# Fitting a nanobody to an S24 family peptidase

This site on the S24 family peptidase of Ileibacterium valens poses a mixed chemical problem: a binder must cover hydrophobic strands while accommodating polar backbone and charged loops.

Target sequence: MTAKMEDFIKTAVSDQADFAFTLSEPYFEPMLKVGDTVAFKNAKDIEVGEYGIFLIEGKPVLRQKGNGVIRSMNPDVPDHPIDENVICVGKLLGKLYKSPEELLQ

Starting nanobody: QVQLQESGGGLVQAGGSLRLSCAASGRVSNVIAMGWYRQAPGKERELVATITRLGNTIYADSVRGRFTIARDNAKNTVYLQMNSLNPEDTAVYYCNALALGIRPGLEMDYWGQGTQVTVSS

Here is the predicted structure of the unmutated complex.
Amino acid sequence: MTAKMEDFIKTAVSDQADFAFTLSEPYFEPMLKVGDTVAFKNAKDIEVGEYGIFLIEGKPVLRQKGNGVIRSMNPDVPDHPIDENVICVGKLLGKLYKSPEELLQ
Amino acid sequence: QVQLQESGGGLVQAGGSLRLSCAASGRVSNVIAMGWYRQAPGKERELVATITRLGNTIYADSVRGRFTIARDNAKNTVYLQMNSLNPEDTAVYYCNALALGIRPGLEMDYWGQGTQVTVSS
Repeated sequence: MTAKMEDFIKTAVSDQADFAFTLSEPYFEPMLKVGDTVAFKNAKDIEVGEYGIFLIEGKPVLRQKGNGVIRSMNPDVPDHPIDENVICVGKLLGKLYKSPEELLQ
Repeated sequence: QVQLQESGGGLVQAGGSLRLSCAASGRVSNVIAMGWYRQAPGKERELVATITRLGNTIYADSVRGRFTIARDNAKNTVYLQMNSLNPEDTAVYYCNALALGIRPGLEMDYWGQGTQVTVSS
């Protein structure tokens, strides 16, 4: 179930990663595609403009931090205020790659 | 695969305290948060408290100020200190571990078997 870092080539991103998540929705295209695995560092908070995993009432979401809100890249999802029901889990570091060909594209 | 071992629970008089424990084992490296949910008869399971690896916490409004969640990362164990208990806290309490995986859409909630907490007036 858990992503195994040994399945990905070693990069500066993979060296810093604490956990990973594989995208199932298209809202980060063209930068990140459905099926891409992205790495995160554990964090208590992140800076405005950065992306991270947050929990909203215990449910994990990938969002961008705004001023007093977290934002979905899905335009149909309104901004969610940062309140007592929202906590940061980790900061997005970047994409992981399974092969050198993938990285050199 | 994450296994959860719960302990604690039982019967306590109103105003009393209990401490629940839950130890996680197995593939715990992908567990990003642990916590407690509860379910009273005839009601839906509700979040009580959750804690991240670095100690960020969420509490349900009904328990804020009375319950404290804490985490011992070396033991992969979370604790729920429940103070000032009242009969409305009576429920089965379930340990939860939230894991993220590399397969698309595979967020996994792992659950303990539950422990009964009964608060008598």

All structures and binding effects here are computed rather than measured. Numbering is sequential along each chain, without an antibody scheme. Each variant makes substitutions in the incumbent, the best nanobody so far.

## The three binding loops

Problem: What follows from glutamine in place of Arg27, phenylalanine in place of Ile32 (both CDR1) and leucine in place of Tyr110 (CDR3)?

Solution: Predicted affinity falls sharply, and no reliable binding arrangement emerges. Originally, Arg27 lies near the target's similarly charged Lys4, Ile32 rests on target Phe19 and Val89, and Tyr110 has no consistent partner. Phenylalanine may crowd that patch, but its effect is not isolated.

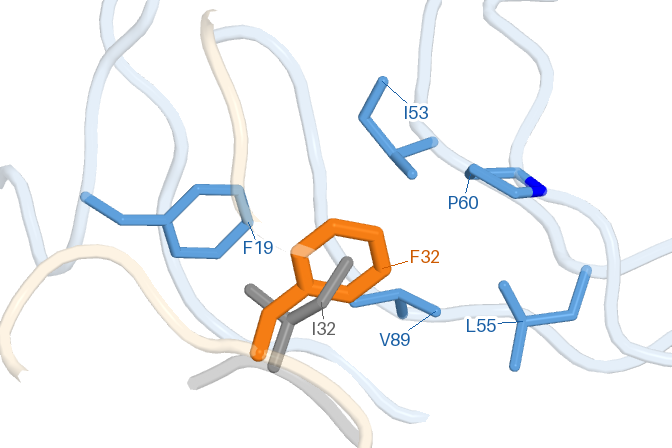
Phenylalanine (orange) in place of Ile32 (gray), with target Phe19 and Val89 (blue). Here and below, any dashes link polar atoms that lie close in one sampled model; only those that persist from model to model count as bonds in the text.

Problem: How does glutamate in place of Leu54, in CDR2, fare?

Solution: It is predicted to bind worse. Glutamate keeps leucine's contacts with target Asn42, Ala43 and Lys44 and adds a backbone hydrogen bond to that lysine, but binder Asn56 stops packing there. Partly burying a charge may outweigh the bond.

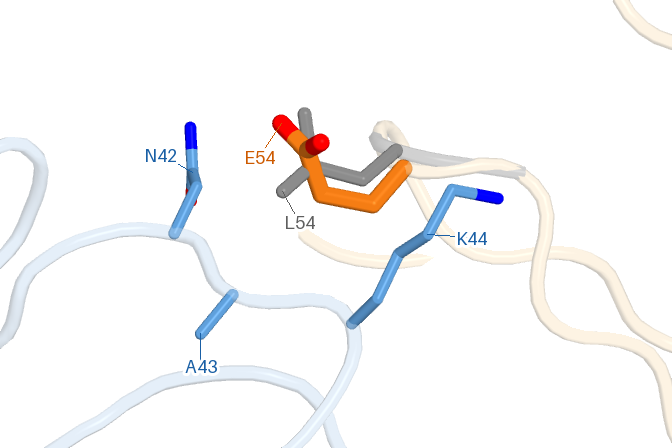
Glutamate in place of Leu54, with target Asn42, Ala43 and Lys44.

Problem: What about asparagine in place of neighbouring Arg53?

Solution: Predicted affinity plunges. Arginine only grazes target Asp18 and Asn42, yet the variant cannot be placed reliably. Those contacts do not explain the loss.

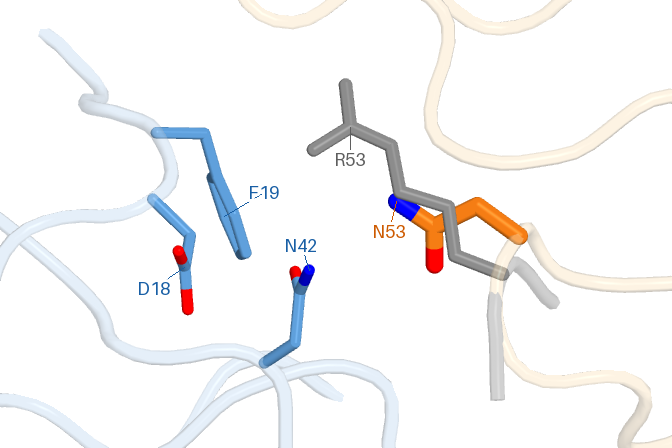
Asparagine in place of Arg53, with target Asp18 and Asn42.

Problem: What happens with glycine in place of Ser29 (CDR1), plus glycine in place of Leu100 and leucine in place of Glu107 (CDR3)?

Solution: The variant is predicted to bind worse, and its pose shifts. Leu100 covers target Phe19, Phe21, Ile53 and Pro60, whereas glycine merely brushes Phe19. Binder Leu107, replacing a loosely engaged glutamate, meets both phenylalanines and bonds to target Ala20 backbone to backbone. Gly29 loses serine's faint contact. Lost hydrophobic coverage is a plausible but unisolated cause.

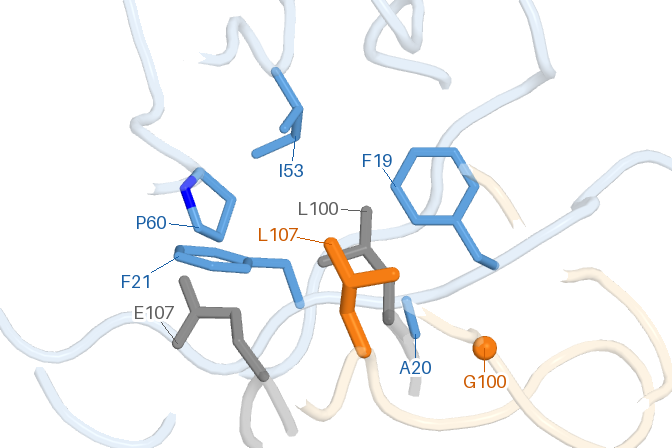
Glycine in place of Leu100 and leucine in place of Glu107, with target Phe19 and Phe21 and the old binder overlaid on the new pose.

Problem: What does valine in place of Ser29 do?

Solution: Predicted affinity falls. Serine's light touch on target Asp18 disappears and valine finds no partner, so this edge may prefer a polar residue.

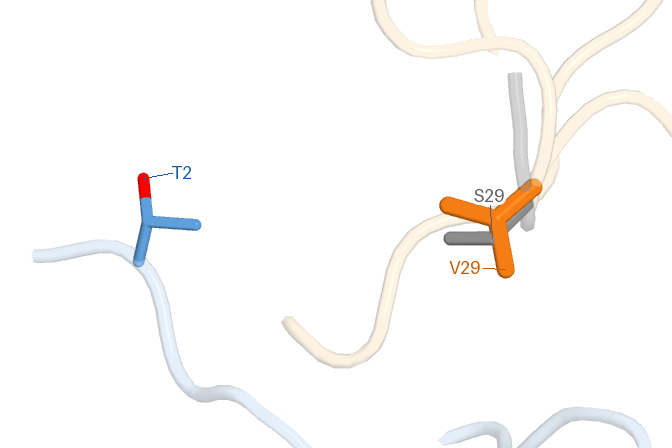
Valine in place of Ser29, with target Thr2.

Problem: Does valine in place of Ile102, in CDR3, matter?

Solution: Predicted affinity holds steady. The shorter residue trades target Phe8 for Thr2, keeping Ala3, Thr37 and a backbone hydrogen bond to Thr22. Either branched side chain seems adequate, and the starting nanobody remains the incumbent.

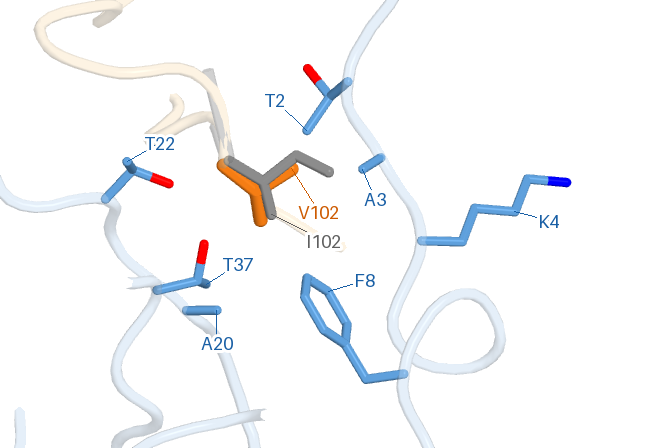
Valine in place of Ile102, with target Ala3, Phe8 and Thr37.

## CDR2 and the surrounding rim

Problem: How does alanine in place of Thr57, in CDR2, fare?

Solution: This variant is predicted to bind better and becomes the incumbent. Both residues only skim target Ile87, while binder Glu107 now settles against target Pro60. The benefit may be indirect, through loop positioning.

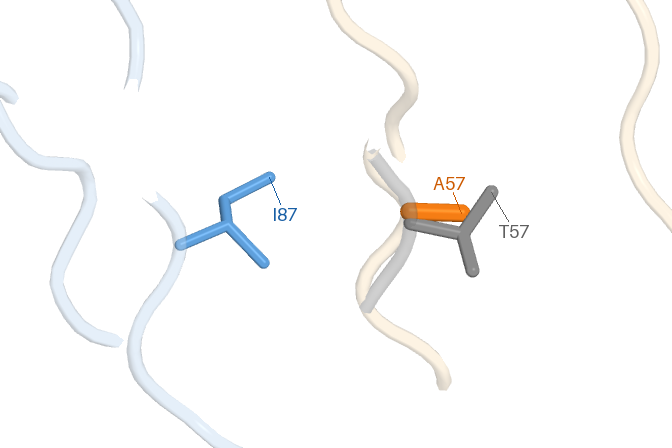
Alanine in place of Thr57, with target Ile87.

Problem: What follows from methionine in place of Arg53?

Solution: Predicted affinity falls, although both residues brush target Asn42. Since asparagine also loses, arginine's charge or hydrogen bonding may matter in ways these contacts do not reveal.

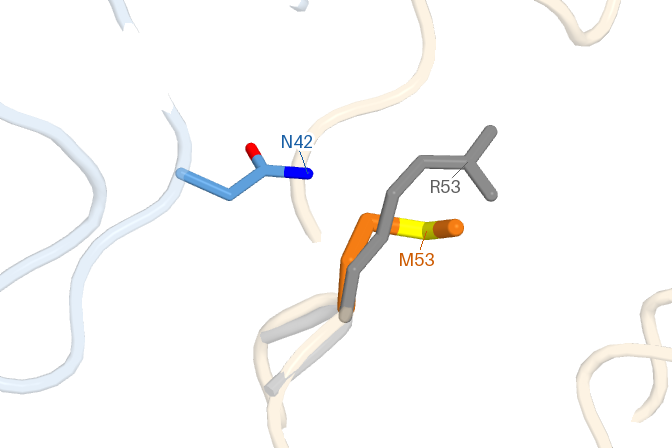
Methionine in place of Arg53, with target Asn42.

Problem: And valine in place of Leu54?

Solution: It is predicted to bind about equally well and is not adopted. Valine preserves the contacts with target Asn42, Ala43 and Lys44, and binder Arg53 leans more firmly on that asparagine. A smaller nonpolar residue apparently suffices.

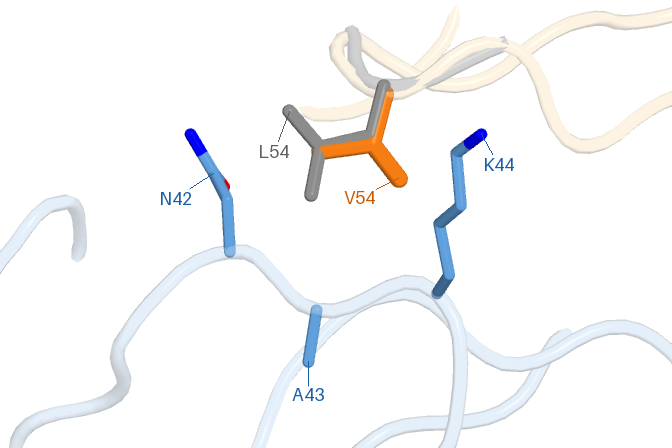
Valine in place of Leu54, with target Asn42, Ala43 and Lys44.

Problem: What does arginine in place of Asn30, in CDR1, do?

Solution: The variant is predicted to bind worse. Asparagine lightly touches target Thr2, Phe19 and Ala20, while arginine lies against Thr2 and hydrogen-bonds to it. That bond may not repay the cost of confining a long, charged side chain.

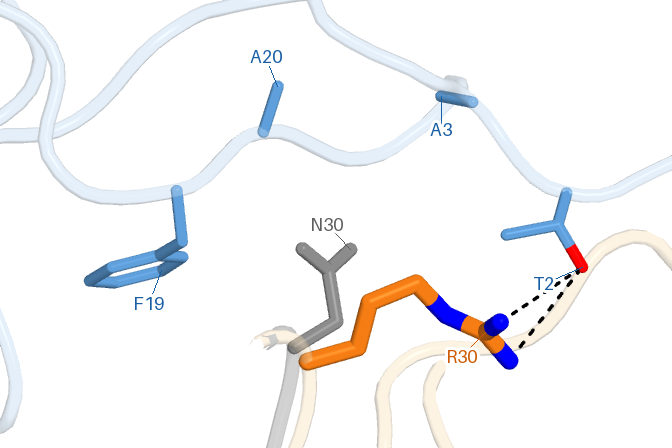
Arginine in place of Asn30, with target Thr2, Phe19 and Ala20.

Problem: What happens with asparagine in place of Thr52, in CDR2?

Solution: Predicted affinity falls steeply, leaving no dependable model of the complex. Threonine nestles against target Ile87 and Val89, a greasy surface that probably suits its methyl group better than an amide.

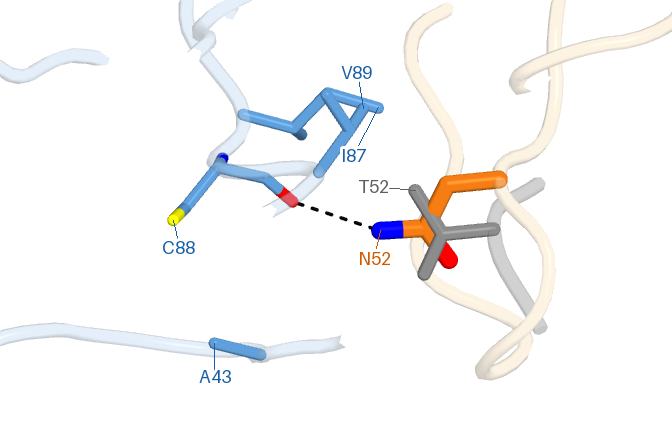
Asparagine in place of Thr52, with target Ile87 and Val89.

Problem: How do asparagine in place of Thr50, glycine in place of Arg53 (both CDR2) and phenylalanine in place of Gly101 (CDR3) combine?

Solution: The variant is predicted to bind far worse. Position 50 still grazes target Leu55 and Gly58, but binder Ile58 stops packing against that leucine. Gly53 loses target Asn42, and Phe101 brushes only target Ala20, where glycine also reaches Phe21 and Thr22. No single substitution can be blamed.

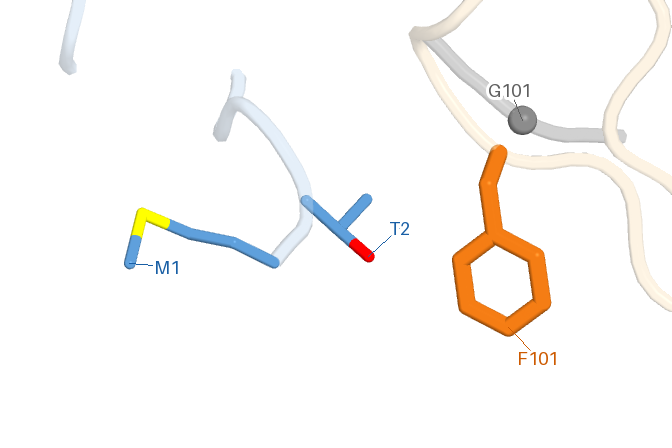
Phenylalanine in place of Gly101, with target Met1 and Thr2.

Problem: What about threonine in place of Ala99, in CDR3?

Solution: Predicted affinity is essentially unchanged, and the incumbent stays. Neither residue engages the target consistently, which may explain the tolerance.

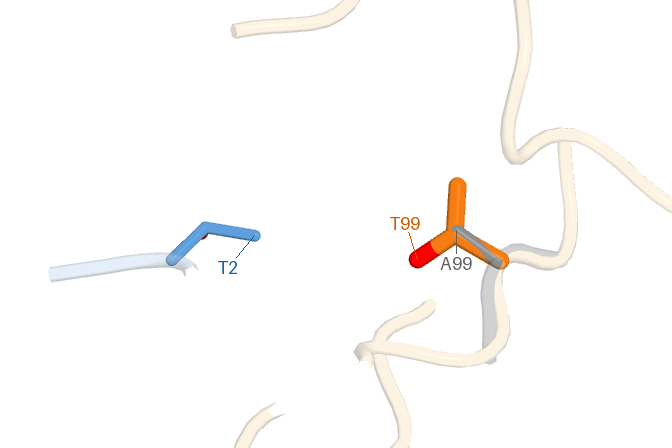
Threonine in place of Ala99, with target Thr2.

Problem: How does valine in place of Thr50 fare?

Solution: Predicted binding stays level, so threonine remains. Valine turns glancing contacts with target Leu55 and Gly58 into packing against Leu55, but exchanging hydroxyl for methyl brings no evident gain.

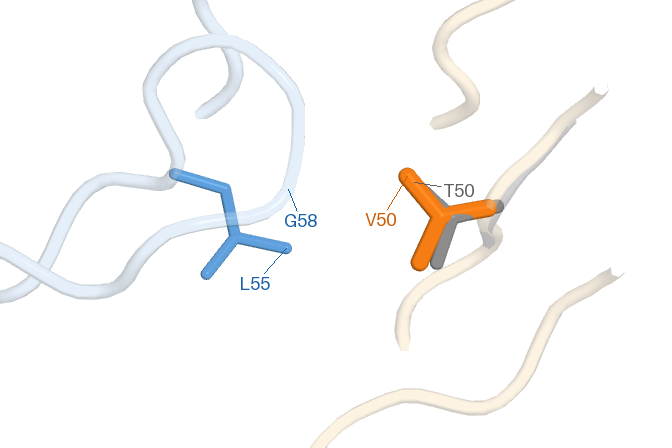
Valine in place of Thr50, with target Leu55 and Gly58.

Problem: What does asparagine in place of Thr50 do alone?

Solution: Predicted affinity falls. The position's faint contacts persist, but binder Thr52 loses its packing with target Ile87, and binder Ile58 with target Leu55. The branched shape shared by threonine and valine may support these neighbours.

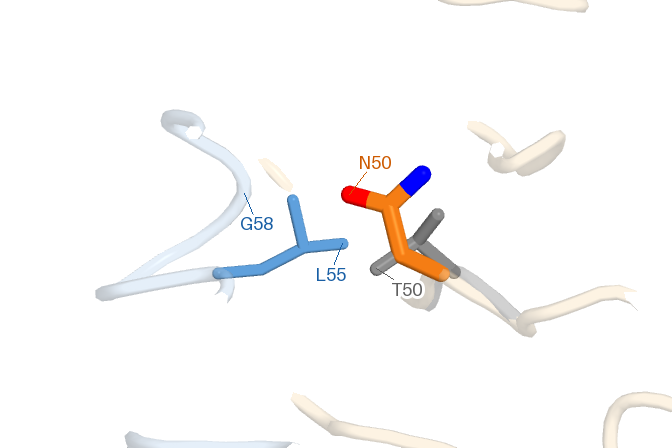
Asparagine in place of Thr50, with target Leu55 and Gly58.

## CDR3 and the aromatic patch

Problem: What follows from valine in place of Leu54, proline in place of Leu100 and phenylalanine in place of Glu107?

Solution: Predicted affinity rises, and all three enter the incumbent. Val54 keeps leucine's partners. Pro100 leaves the broad hydrophobic patch for target Ala20, while Phe107 covers target Phe21, Ile53 and Pro60, of which glutamate packs against only Pro60. Binder Asn30 gains hydrogen bonds to target Thr2 and Ala3, though binder Ile102 loses its bond to target Thr22. Valine alone is neutral, suggesting that the CDR3 pair helps, perhaps with the ring taking over Leu100's role.

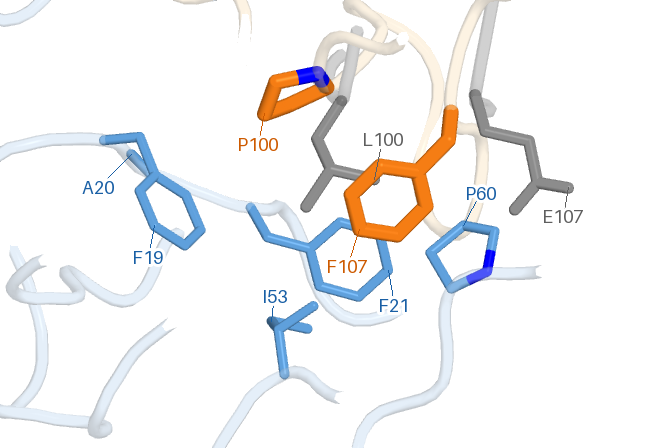
Proline in place of Leu100 and phenylalanine in place of Glu107, with target Phe21, Ile53 and Pro60.

Problem: What happens with glutamate in place of Leu106, in CDR3?

Solution: The variant is predicted to bind better and becomes the incumbent. Leucine skims target Phe21, and glutamate also brushes Met1. Binder Ile102 regains target Ala3, while binder Asn30 loses its bond to target Thr2. A charged residue may suit this lightly engaged position, though the contacts leave the cause uncertain.

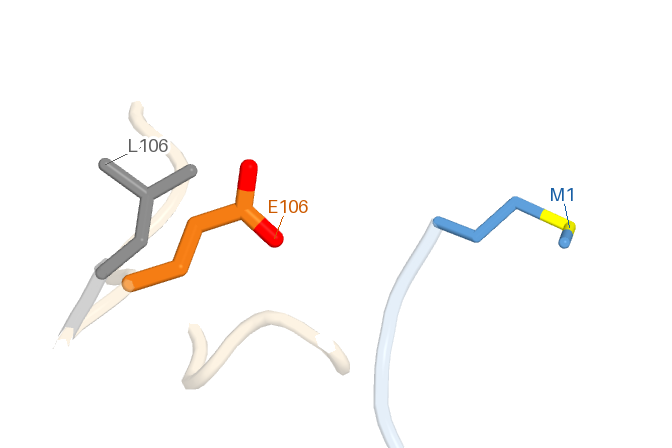
Glutamate in place of Leu106, with target Met1.

## The whole interface

The best design carries Val54, Ala57, Pro100, Glu106 and Phe107. It is predicted to bind far better than the start, with a confidently modelled interface.

Final nanobody: QVQLQESGGGLVQAGGSLRLSCAASGRVSNVIAMGWYRQAPGKERELVATITRVGNAIYADSVRGRFTIARDNAKNTVYLQMNSLNPEDTAVYYCNALAPGIRPGEFMDYWGQGTQVTVSS

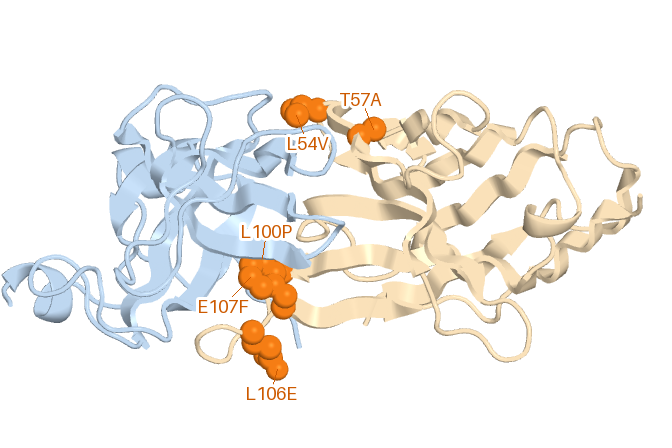
The final complex, with the target pale blue, the binder pale orange and substituted side chains as orange spheres.

The predictions favor hydrophobic coverage of target Phe19, Phe21 and Pro60, supplied by binder Ile32, Leu98, Pro100 and Phe107. Alongside, binder Ile102 and Gly105 form backbone hydrogen bonds with target Met1 and Thr22. In CDR2, Thr52 and Ile58 cover target Val89, Leu55 and Ile87, while binder Asn56 bonds to the backbone of target Lys44 and Cys88.

On the binder, the predictions also favor a small branched residue at 50, arginine at 53, a nonpolar residue at 54, alanine at 57 and glutamate at 106. They disfavor asparagine at 50 or 52, glutamate at 54, valine at 29 and arginine at 30, even where the substitution adds a hydrogen bond.